Side-chain swaps in a minibinder against a tyrosine phosphatase domain protein

The target was a tyrosine specific protein phosphatases domain-containing protein from a marine sediment metagenome.

Target sequence: MPRKSEPFTWIIKGKLAASWWPDIPILETYKKEGISVIINCSEFNNRKDVQDIFKYYHINVADYGLPTDKQIGYFLTICEKHGLNDEAIVVHCVAGCGRTGQFVVAWGAKNGYILKIWTP

Starting binder sequence: SSERVAELKRRIANGNEDELVDLLTDVASQFRKAKDPAERAELHQLMTATREQYKAKVAERKARQ

This is the structural model for those sequences.
């Protein structure tokens, strides 16, 4: 089954990236790419020591549901706040496509981008 | 290998919240690298089991609070 997602992908370089659940190589990529902010949209909350390295937000989206309007609004507020400070953001869940994609599309719509998110 | 799967299952059964997050990190990394469809299906099942156990541990903690 072809999957086109990469472990880390810039949606708009320097502003918003999407990724899979971060292991050590992916966390190193966050640092190398200049990510300041993690938005974790999975049901798992990462360990405290990972939370402490970045500006960290946890939005617990049900694993087979869509983000609620409230969760999308909160996500967009976080992105606006940190965007004003030129702080690059990564959003991730576990597998890197489903729920992350919903937030990416919402961000694109708010910021005037037409973004397509493929899932297998 | 079956030995690695047996170890992963043991970690799911016995892990606390932090240990289950470490396990998720390991299994997701293995899933990303695996090419064999049967291995990927098994790893995906382990990720699902890890999620269910983690949710149970969170619920237990909140019930004690």
């Amino acid at each position: 089954m072809p999957r086109k997602s990469e472990p880390f992908t810039w949606i708009i370089k320097g502003k918003l990236a999407a990724s899979w659940w971060p292991d050590i190589p992916i966390l190193e990529t966050y640092k190398k790419e200049g990510i300041s902010v993690i938005i974790n949209c999975s049901e798992f909350n990462n360990r405290k020591d990972v939370q402490d390295i970045f500006k960290y937000y946890h939005i617990n989206v049900a694993d087979y549901g869509l983000p609620t309007d409230k969760q999308i609004g909160y996500f967009l507020t976080i992105c606006e706040k940190h965007g004003l400070n030129d702080e690059a953001i990564v959003v991730h869940c576990v597998a890197g496509c489903g729920r992350t994609g919903q937030f990416v599309v919402a961000w694109g719509a708010k910021n005037g981008y037409i973004l397509k998110i493929w899932t297998p | 290998s079956s030995e690695r799967v047996a170890e992963l299952k043991r970690r799911i059964a016995n892990g606390n919240e932090d240990e289950l997050v470490d396990l998720l990190t390991d299994v997701a990394s293995q899933f990303r690298k695996a090419k064999d469809p049967a291995e990927r299906a098994e790893l995906h099942q382990l990720m699902t089991a890890t999620r269910e156990q983690y949710k149970a541990k969170v619920a237990e903690r909140k019930a004690r609070q």

All structures and binding effects described here were computed, and would need experiments to confirm them.

The first mutant, Asp18→Trp in the binder's helix 2, was expected to bind far more weakly than the starting design. Asp18 had rested against the target's Arg47, and with tryptophan the binder could not be placed reliably. A bulky, neutral ring was probably a poor substitute for a small acid beside that positive charge.

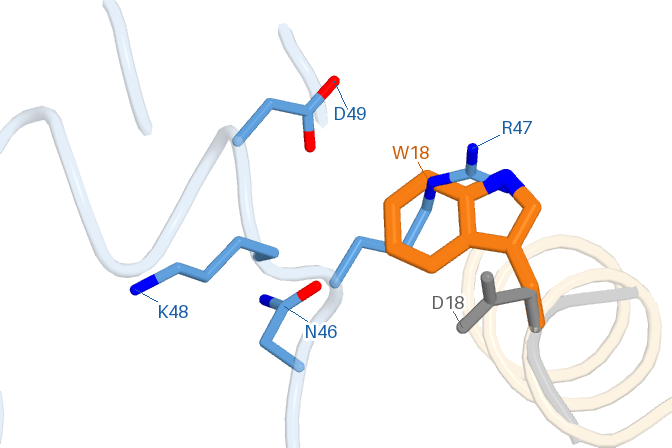
Asp18→Trp laid onto the earlier pose near target Asn46, Arg47, Lys48 and Asp49, with the old side chain gray, the new one orange and target residues blue. These views use one predicted model apiece and draw its polar contacts as dashes; the description keeps to bonds found in a majority of the models.

Asp22→Glu/Thr25→Ser, both in helix 2, was predicted to perform far worse than the starting design. Asp22 had formed a salt bridge with target Arg47, while Thr25 had hydrogen-bonded to target Trp21 and lain against it and Asp23. The mutant gave no dependable pose. Glutamate lengthens the acid and serine lacks threonine's methyl group, so either swap could have spoiled the fit.

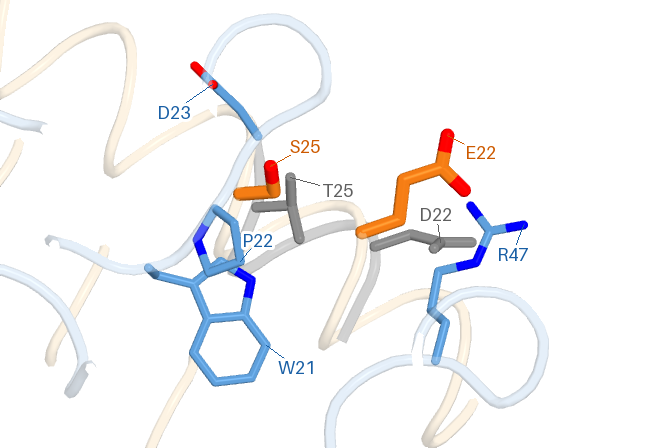
Asp22→Glu and Thr25→Ser with target Trp21, Pro22, Asp23 and Arg47.

Under Ala28→Val, in helix 2, modelled binding improved. Alanine had made no lasting contact, whereas valine reached the target's Trp21. Its extra methyl groups probably filled space beside the ring and buried more nonpolar surface. This mutant became the working design.

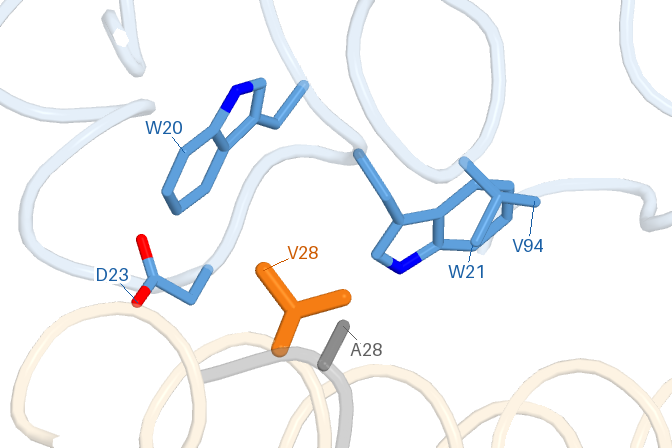
Ala28→Val with target Trp20, Trp21, Asp23 and Val94.

Once Arg51→Tyr was introduced in helix 3, the binder was predicted to be much weaker than the working design. Arginine had lain against target Phe44 and formed salt bridges with Glu43 and Asp63. Tyrosine still touched Glu43 and Phe44 but lost Asp63 and the charge pairing, suggesting that this acidic patch needed a cation.

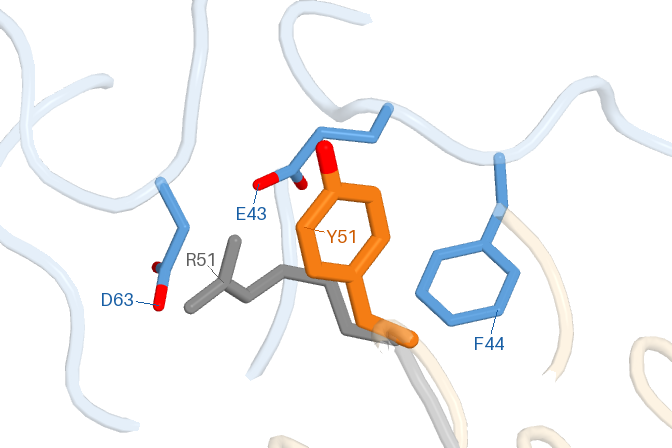
Arg51→Tyr with target Glu43, Phe44 and Asp63.

Leu24→Arg, in helix 2, was computed to be strongly unfavorable for binding. Leucine had nestled among the target's Trp21, Phe44 and Val94, and the mutant had no trustworthy placement. Burying a charge among those nonpolar side chains would likely be costly.

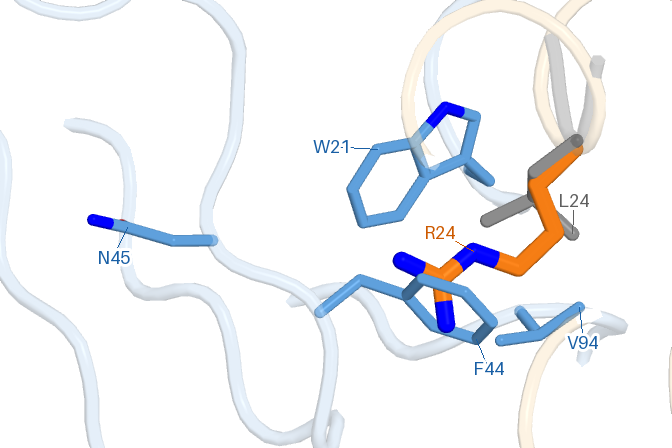
Leu24→Arg laid onto the earlier pose near target Trp21, Phe44, Asn45 and Val94.

One would have expected Asp22→Gln/Tyr54→Asn, in helices 2 and 3, to bind more weakly than the working design. Asp22 had only grazed target Arg47 in that design, and glutamine made no stable contact. Asn54 still touched target Phe44 but lacked tyrosine's hydrogen bond to the Asn45 backbone, presumably being too short. Binder Arg51 newly met target Val94. The two swaps' effects could not be separated.

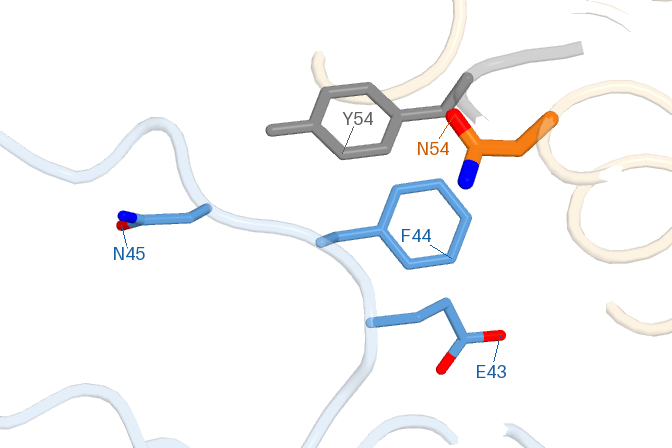
Tyr54→Asn with target Glu43, Phe44 and Asn45.

The Leu24→Phe/Val28→Ala mutant, altered within helix 2, performed far worse than the working design in the prediction. Phe24 kept leucine's target partners, Trp21, Phe44 and Val94, but Ala28 gave up Trp21. Binder Val21 gained target Phe44, while Thr50 lost it and Arg51 no longer lay closely against Glu43 and Asp63. The larger ring may have displaced helix 3, compounding the loss of the helpful valine.

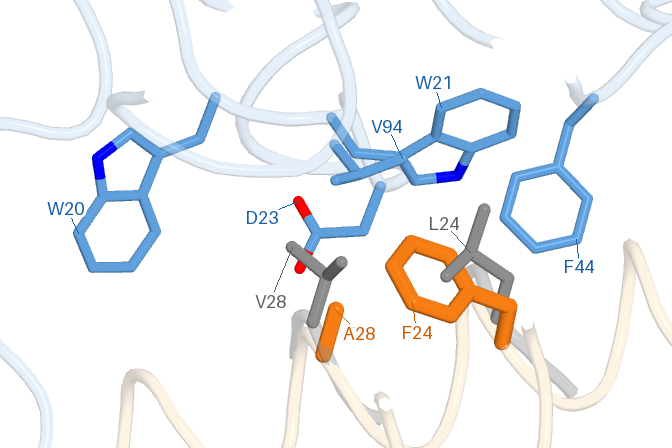
Leu24→Phe and Val28→Ala with target Trp20, Trp21, Asp23, Phe44 and Val94.

Predicted binding under Met47→His, in helix 3, was severely impaired. Methionine had just brushed target Val94, whereas histidine lay against both Val94 and Met1. The added contact did not explain the loss; perhaps a rigid, polar ring fitted less well than a flexible, nonpolar chain.

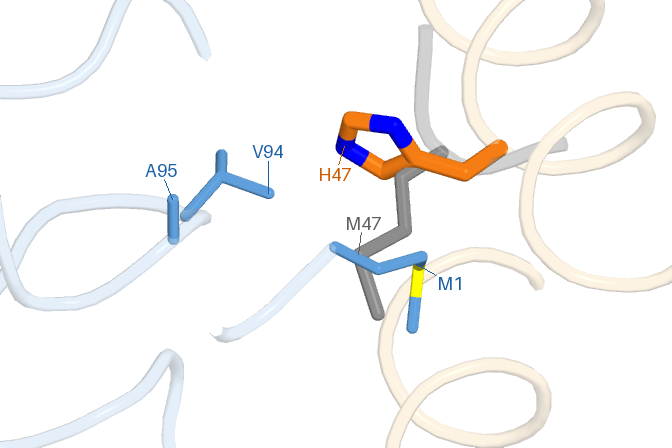
Met47→His with target Met1, Val94 and Ala95.

With Ala38→Arg/His44→Arg introduced in helix 3, the binder was predicted to become tighter. Ala38 had been out of contact and His44 had only skimmed target Tyr64, and neither arginine engaged the target consistently. The contacts therefore did not explain the gain, nor could either swap be credited alone. Both were carried forward with Val28 as the new working design.

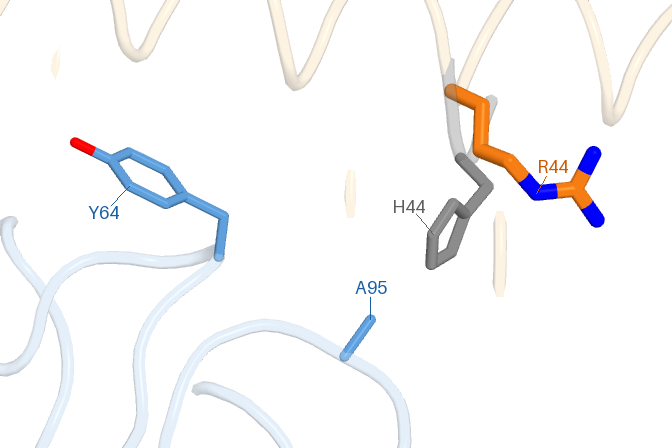
His44→Arg with target Tyr64 and Ala95.

Leu20→Ala/Lys33→His, in helix 2, was computed to be unfavorable relative to the new working design. Neither position held a target contact before or after. Elsewhere, binder Asp18 lost the salt bridge it now had with target Arg47, while Val21, Asp22 and Arg32 gained close contact with target Asn46, Arg47 and Ile26, respectively. Any effect seemed indirect.

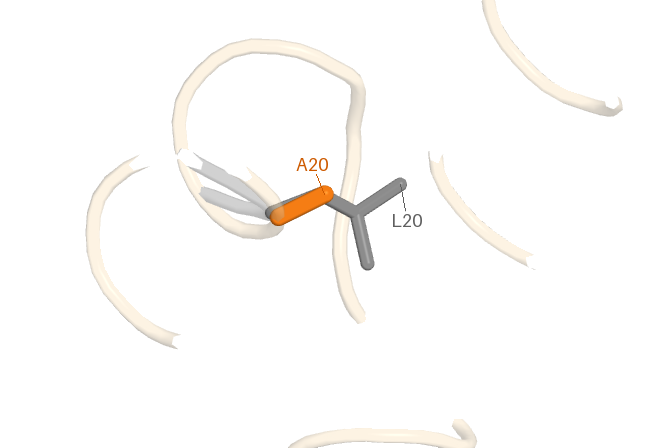
Leu20→Ala, with no target residue near enough to draw.

Asp26→Glu/Arg51→Lys, in helices 2 and 3, was expected to bind about as tightly as the working design, which was retained. Neither acid at position 26 engaged the target. Lys51 preserved arginine's contact with target Phe44 and its salt bridges to Glu43 and Asp63, consistent with positive charge being the main requirement there.

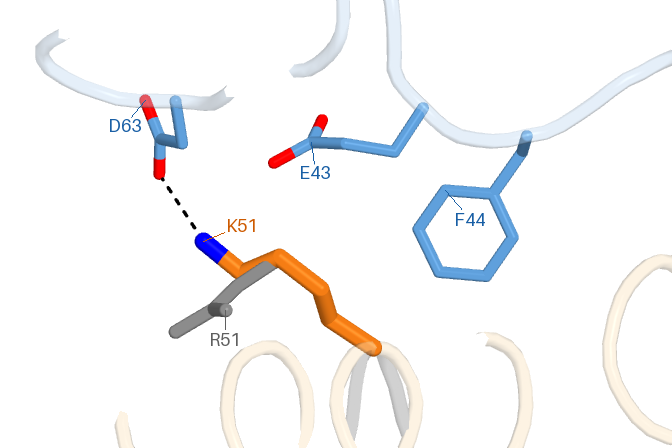
Arg51→Lys with target Glu43, Phe44 and Asp63.

Against the target, Asp22→Glu/Thr50→Leu, in helices 2 and 3, was modelled as on a par with the working design and was not kept. Leu50 met target Phe44 as threonine had. Glu22 dropped aspartate's salt bridge to target Arg47, and binder Asp18 lost its own. Those bridges may have been dispensable, or leucine may have compensated. Tolerance of Glu22 here cast suspicion on Thr25→Ser in the earlier pair, though the backgrounds differed.

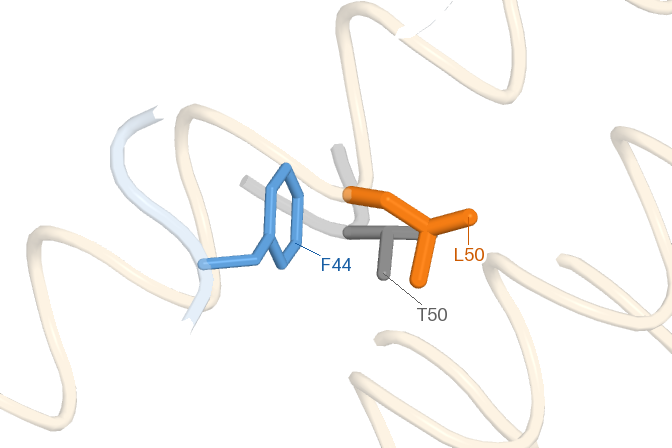
Thr50→Leu with target Phe44.

Under Lys35→Arg, in the loop between helices 2 and 3, computed binding was preserved. Neither side chain made a persistent target contact and the charge was unchanged. The working design stayed as it was.

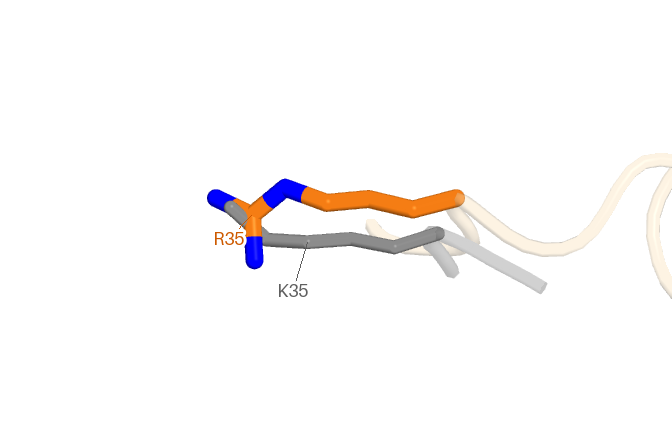
Lys35→Arg, with no target residue near enough to draw.

Once Leu20→Ala was introduced alone in helix 2, the binder was predicted to be weaker. Position 20 again stayed clear of the target, yet binder Asp18 lost all contact with target Arg47 and Val21 picked up Asn46. Leucine may have braced this end of the helix from within the binder. This swap could account for the earlier loss alongside Lys33→His.

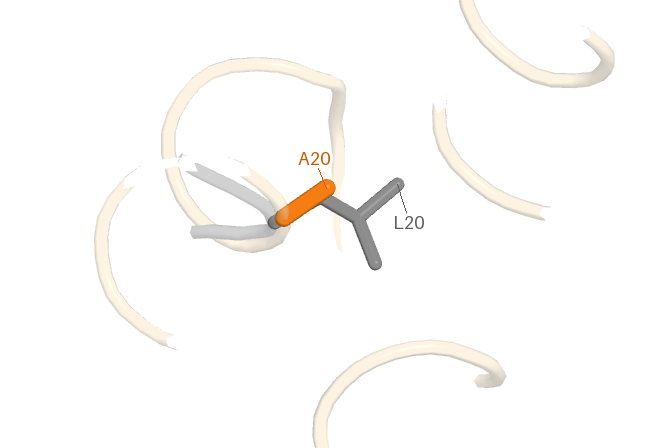
Leu20→Ala as a single swap, with no target residue close enough to show.

Val21→Thr, in helix 2, was unfavorable for predicted binding. Valine had touched the target's Trp21 and Arg47; threonine kept only Trp21, and binder Asp18 and Asp22 lost their salt bridges to Arg47. New contacts of binder Arg32, Met47 and Arg51 with target Pro25, Ala95 and Val94, respectively, did not make up for this. Since the two side chains are similar in size, the polar hydroxyl was the likely problem.

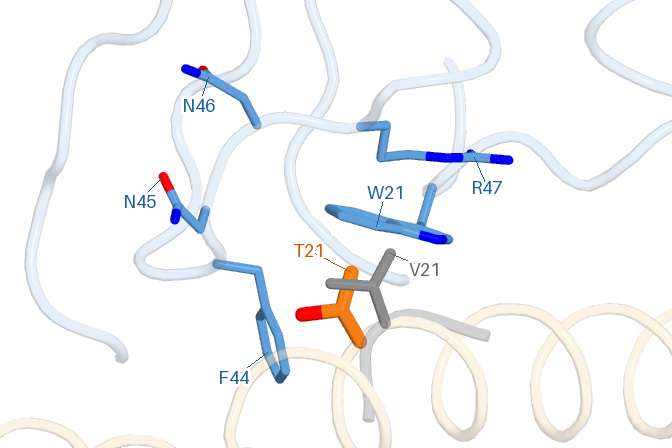
Val21→Thr with target Trp21, Phe44, Asn45, Asn46 and Arg47.

One would have expected Lys33→His/Arg51→Lys, in helices 2 and 3, to bind about as tightly as the working design, which again stood. Position 33 remained out of contact, and binder Arg32 gained target Ile26. Lys51 still touched target Glu43, Phe44 and Asp63 but formed a salt bridge only with Asp63, which apparently sufficed.

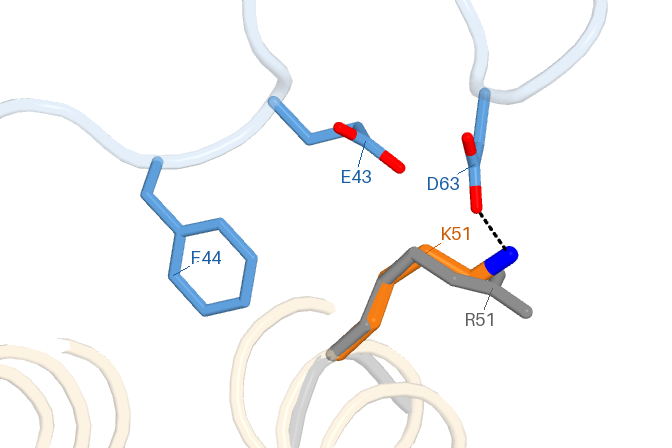
Arg51→Lys beside target Glu43, Phe44 and Asp63.

The Leu20→Ala/Arg51→Lys mutant, also spanning helices 2 and 3, was predicted to perform far worse than the working design. Ala20 made no target contact, and Lys51 kept Phe44 and the Glu43 salt bridge but lost Asp63 entirely. The drop exceeded that of Leu20→Ala alone. Lysine, with less reach than arginine, may have been adequate only while the binder was otherwise well supported.

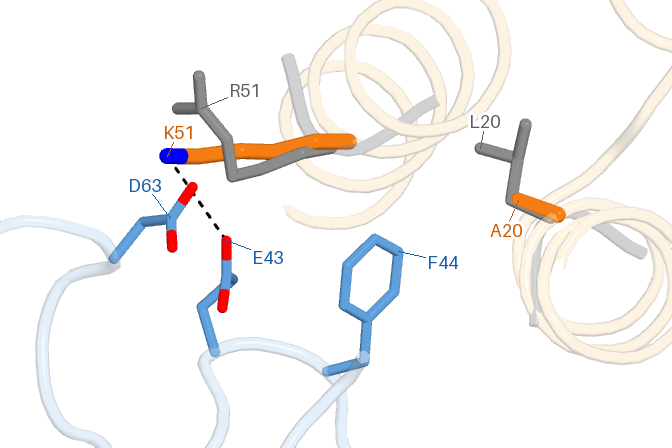
Leu20→Ala and Arg51→Lys with target Glu43, Phe44 and Asp63.

Modelled binding under Tyr54→Phe, in helix 3, was greatly impaired. The ring stayed against target Phe44, but without the hydroxyl the hydrogen bond to the Asn45 backbone vanished. Binder Asp18 lost its salt bridge to target Arg47, Thr25 and Val28 loosened from target Trp21 and Trp20, respectively, and Arg32 gained Pro25. Asn54 had lacked the same hydrogen bond, which suggested that it helped position the whole binder.

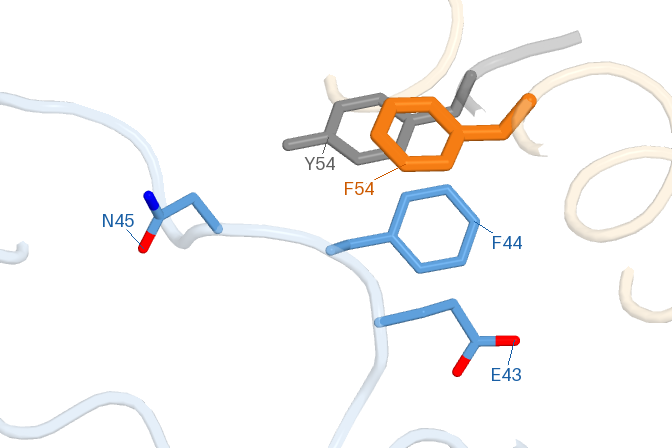
Tyr54→Phe with target Glu43, Phe44 and Asn45.

With Thr50→Met introduced in helix 3, the binder was predicted to be neither tighter nor weaker, and the swap was not kept. Methionine took over threonine's contact with target Phe44, and binder Tyr54 gained Glu43. As with leucine, a larger nonpolar side chain seemed to fit without adding much.

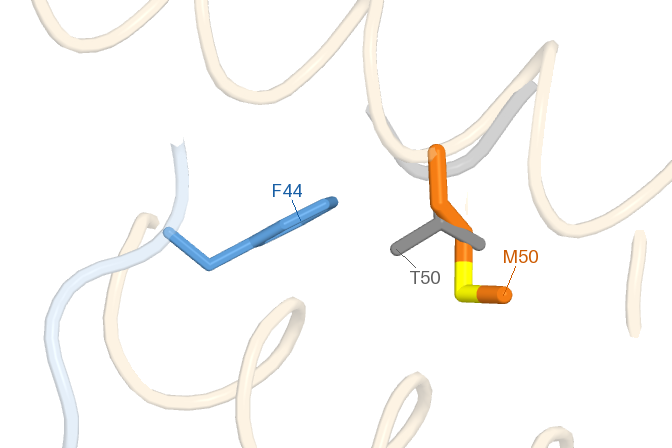
Thr50→Met with target Phe44.

The best design overall carried Ala28→Val/Ala38→Arg/His44→Arg. It was predicted to bind far better than the starting design, with a confidently modelled interface.

Final binder sequence: SSERVAELKRRIANGNEDELVDLLTDVVSQFRKAKDPRERAELRQLMTATREQYKAKVAERKARQ

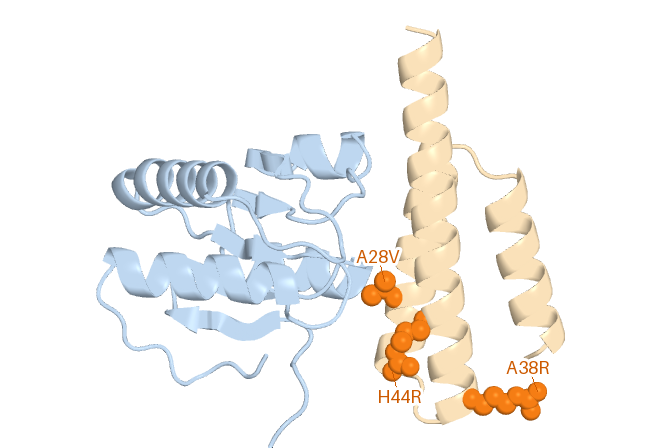
The whole final complex, with the target pale blue, the binder pale orange and side chains that differ from the start as orange spheres.

The predictions favored a nonpolar center on helix 2, with binder Val21, Leu24 and Val28 covering target Trp21, Leu24 also meeting Phe44 and Val94, and Val28 reaching Trp20. Around it, binder Thr25 hydrogen-bonded to target Trp21, and Asp18 and Asp22 paired with Arg47, though those bridges could sometimes be lost without evident cost. Binder Ser29 and Arg32 engaged target Asp23, and Phe31 and Arg32 lay against Trp20, but these were never varied.

On helix 3, the predictions favored a cation at position 51, most dependably arginine, for target Glu43 and Asp63, and tyrosine at 54 for Phe44 and the Asn45 backbone. Position 50 accepted threonine, leucine or methionine. They also favored keeping Leu20 and the Arg38/Arg44 pair, despite their lack of steady target contacts. They disfavored tryptophan at 18, a polar group at 21, a positive charge at 24, alanine at 20 or 28, histidine at 47, and losing either the charge at 51 or the hydroxyl at 54.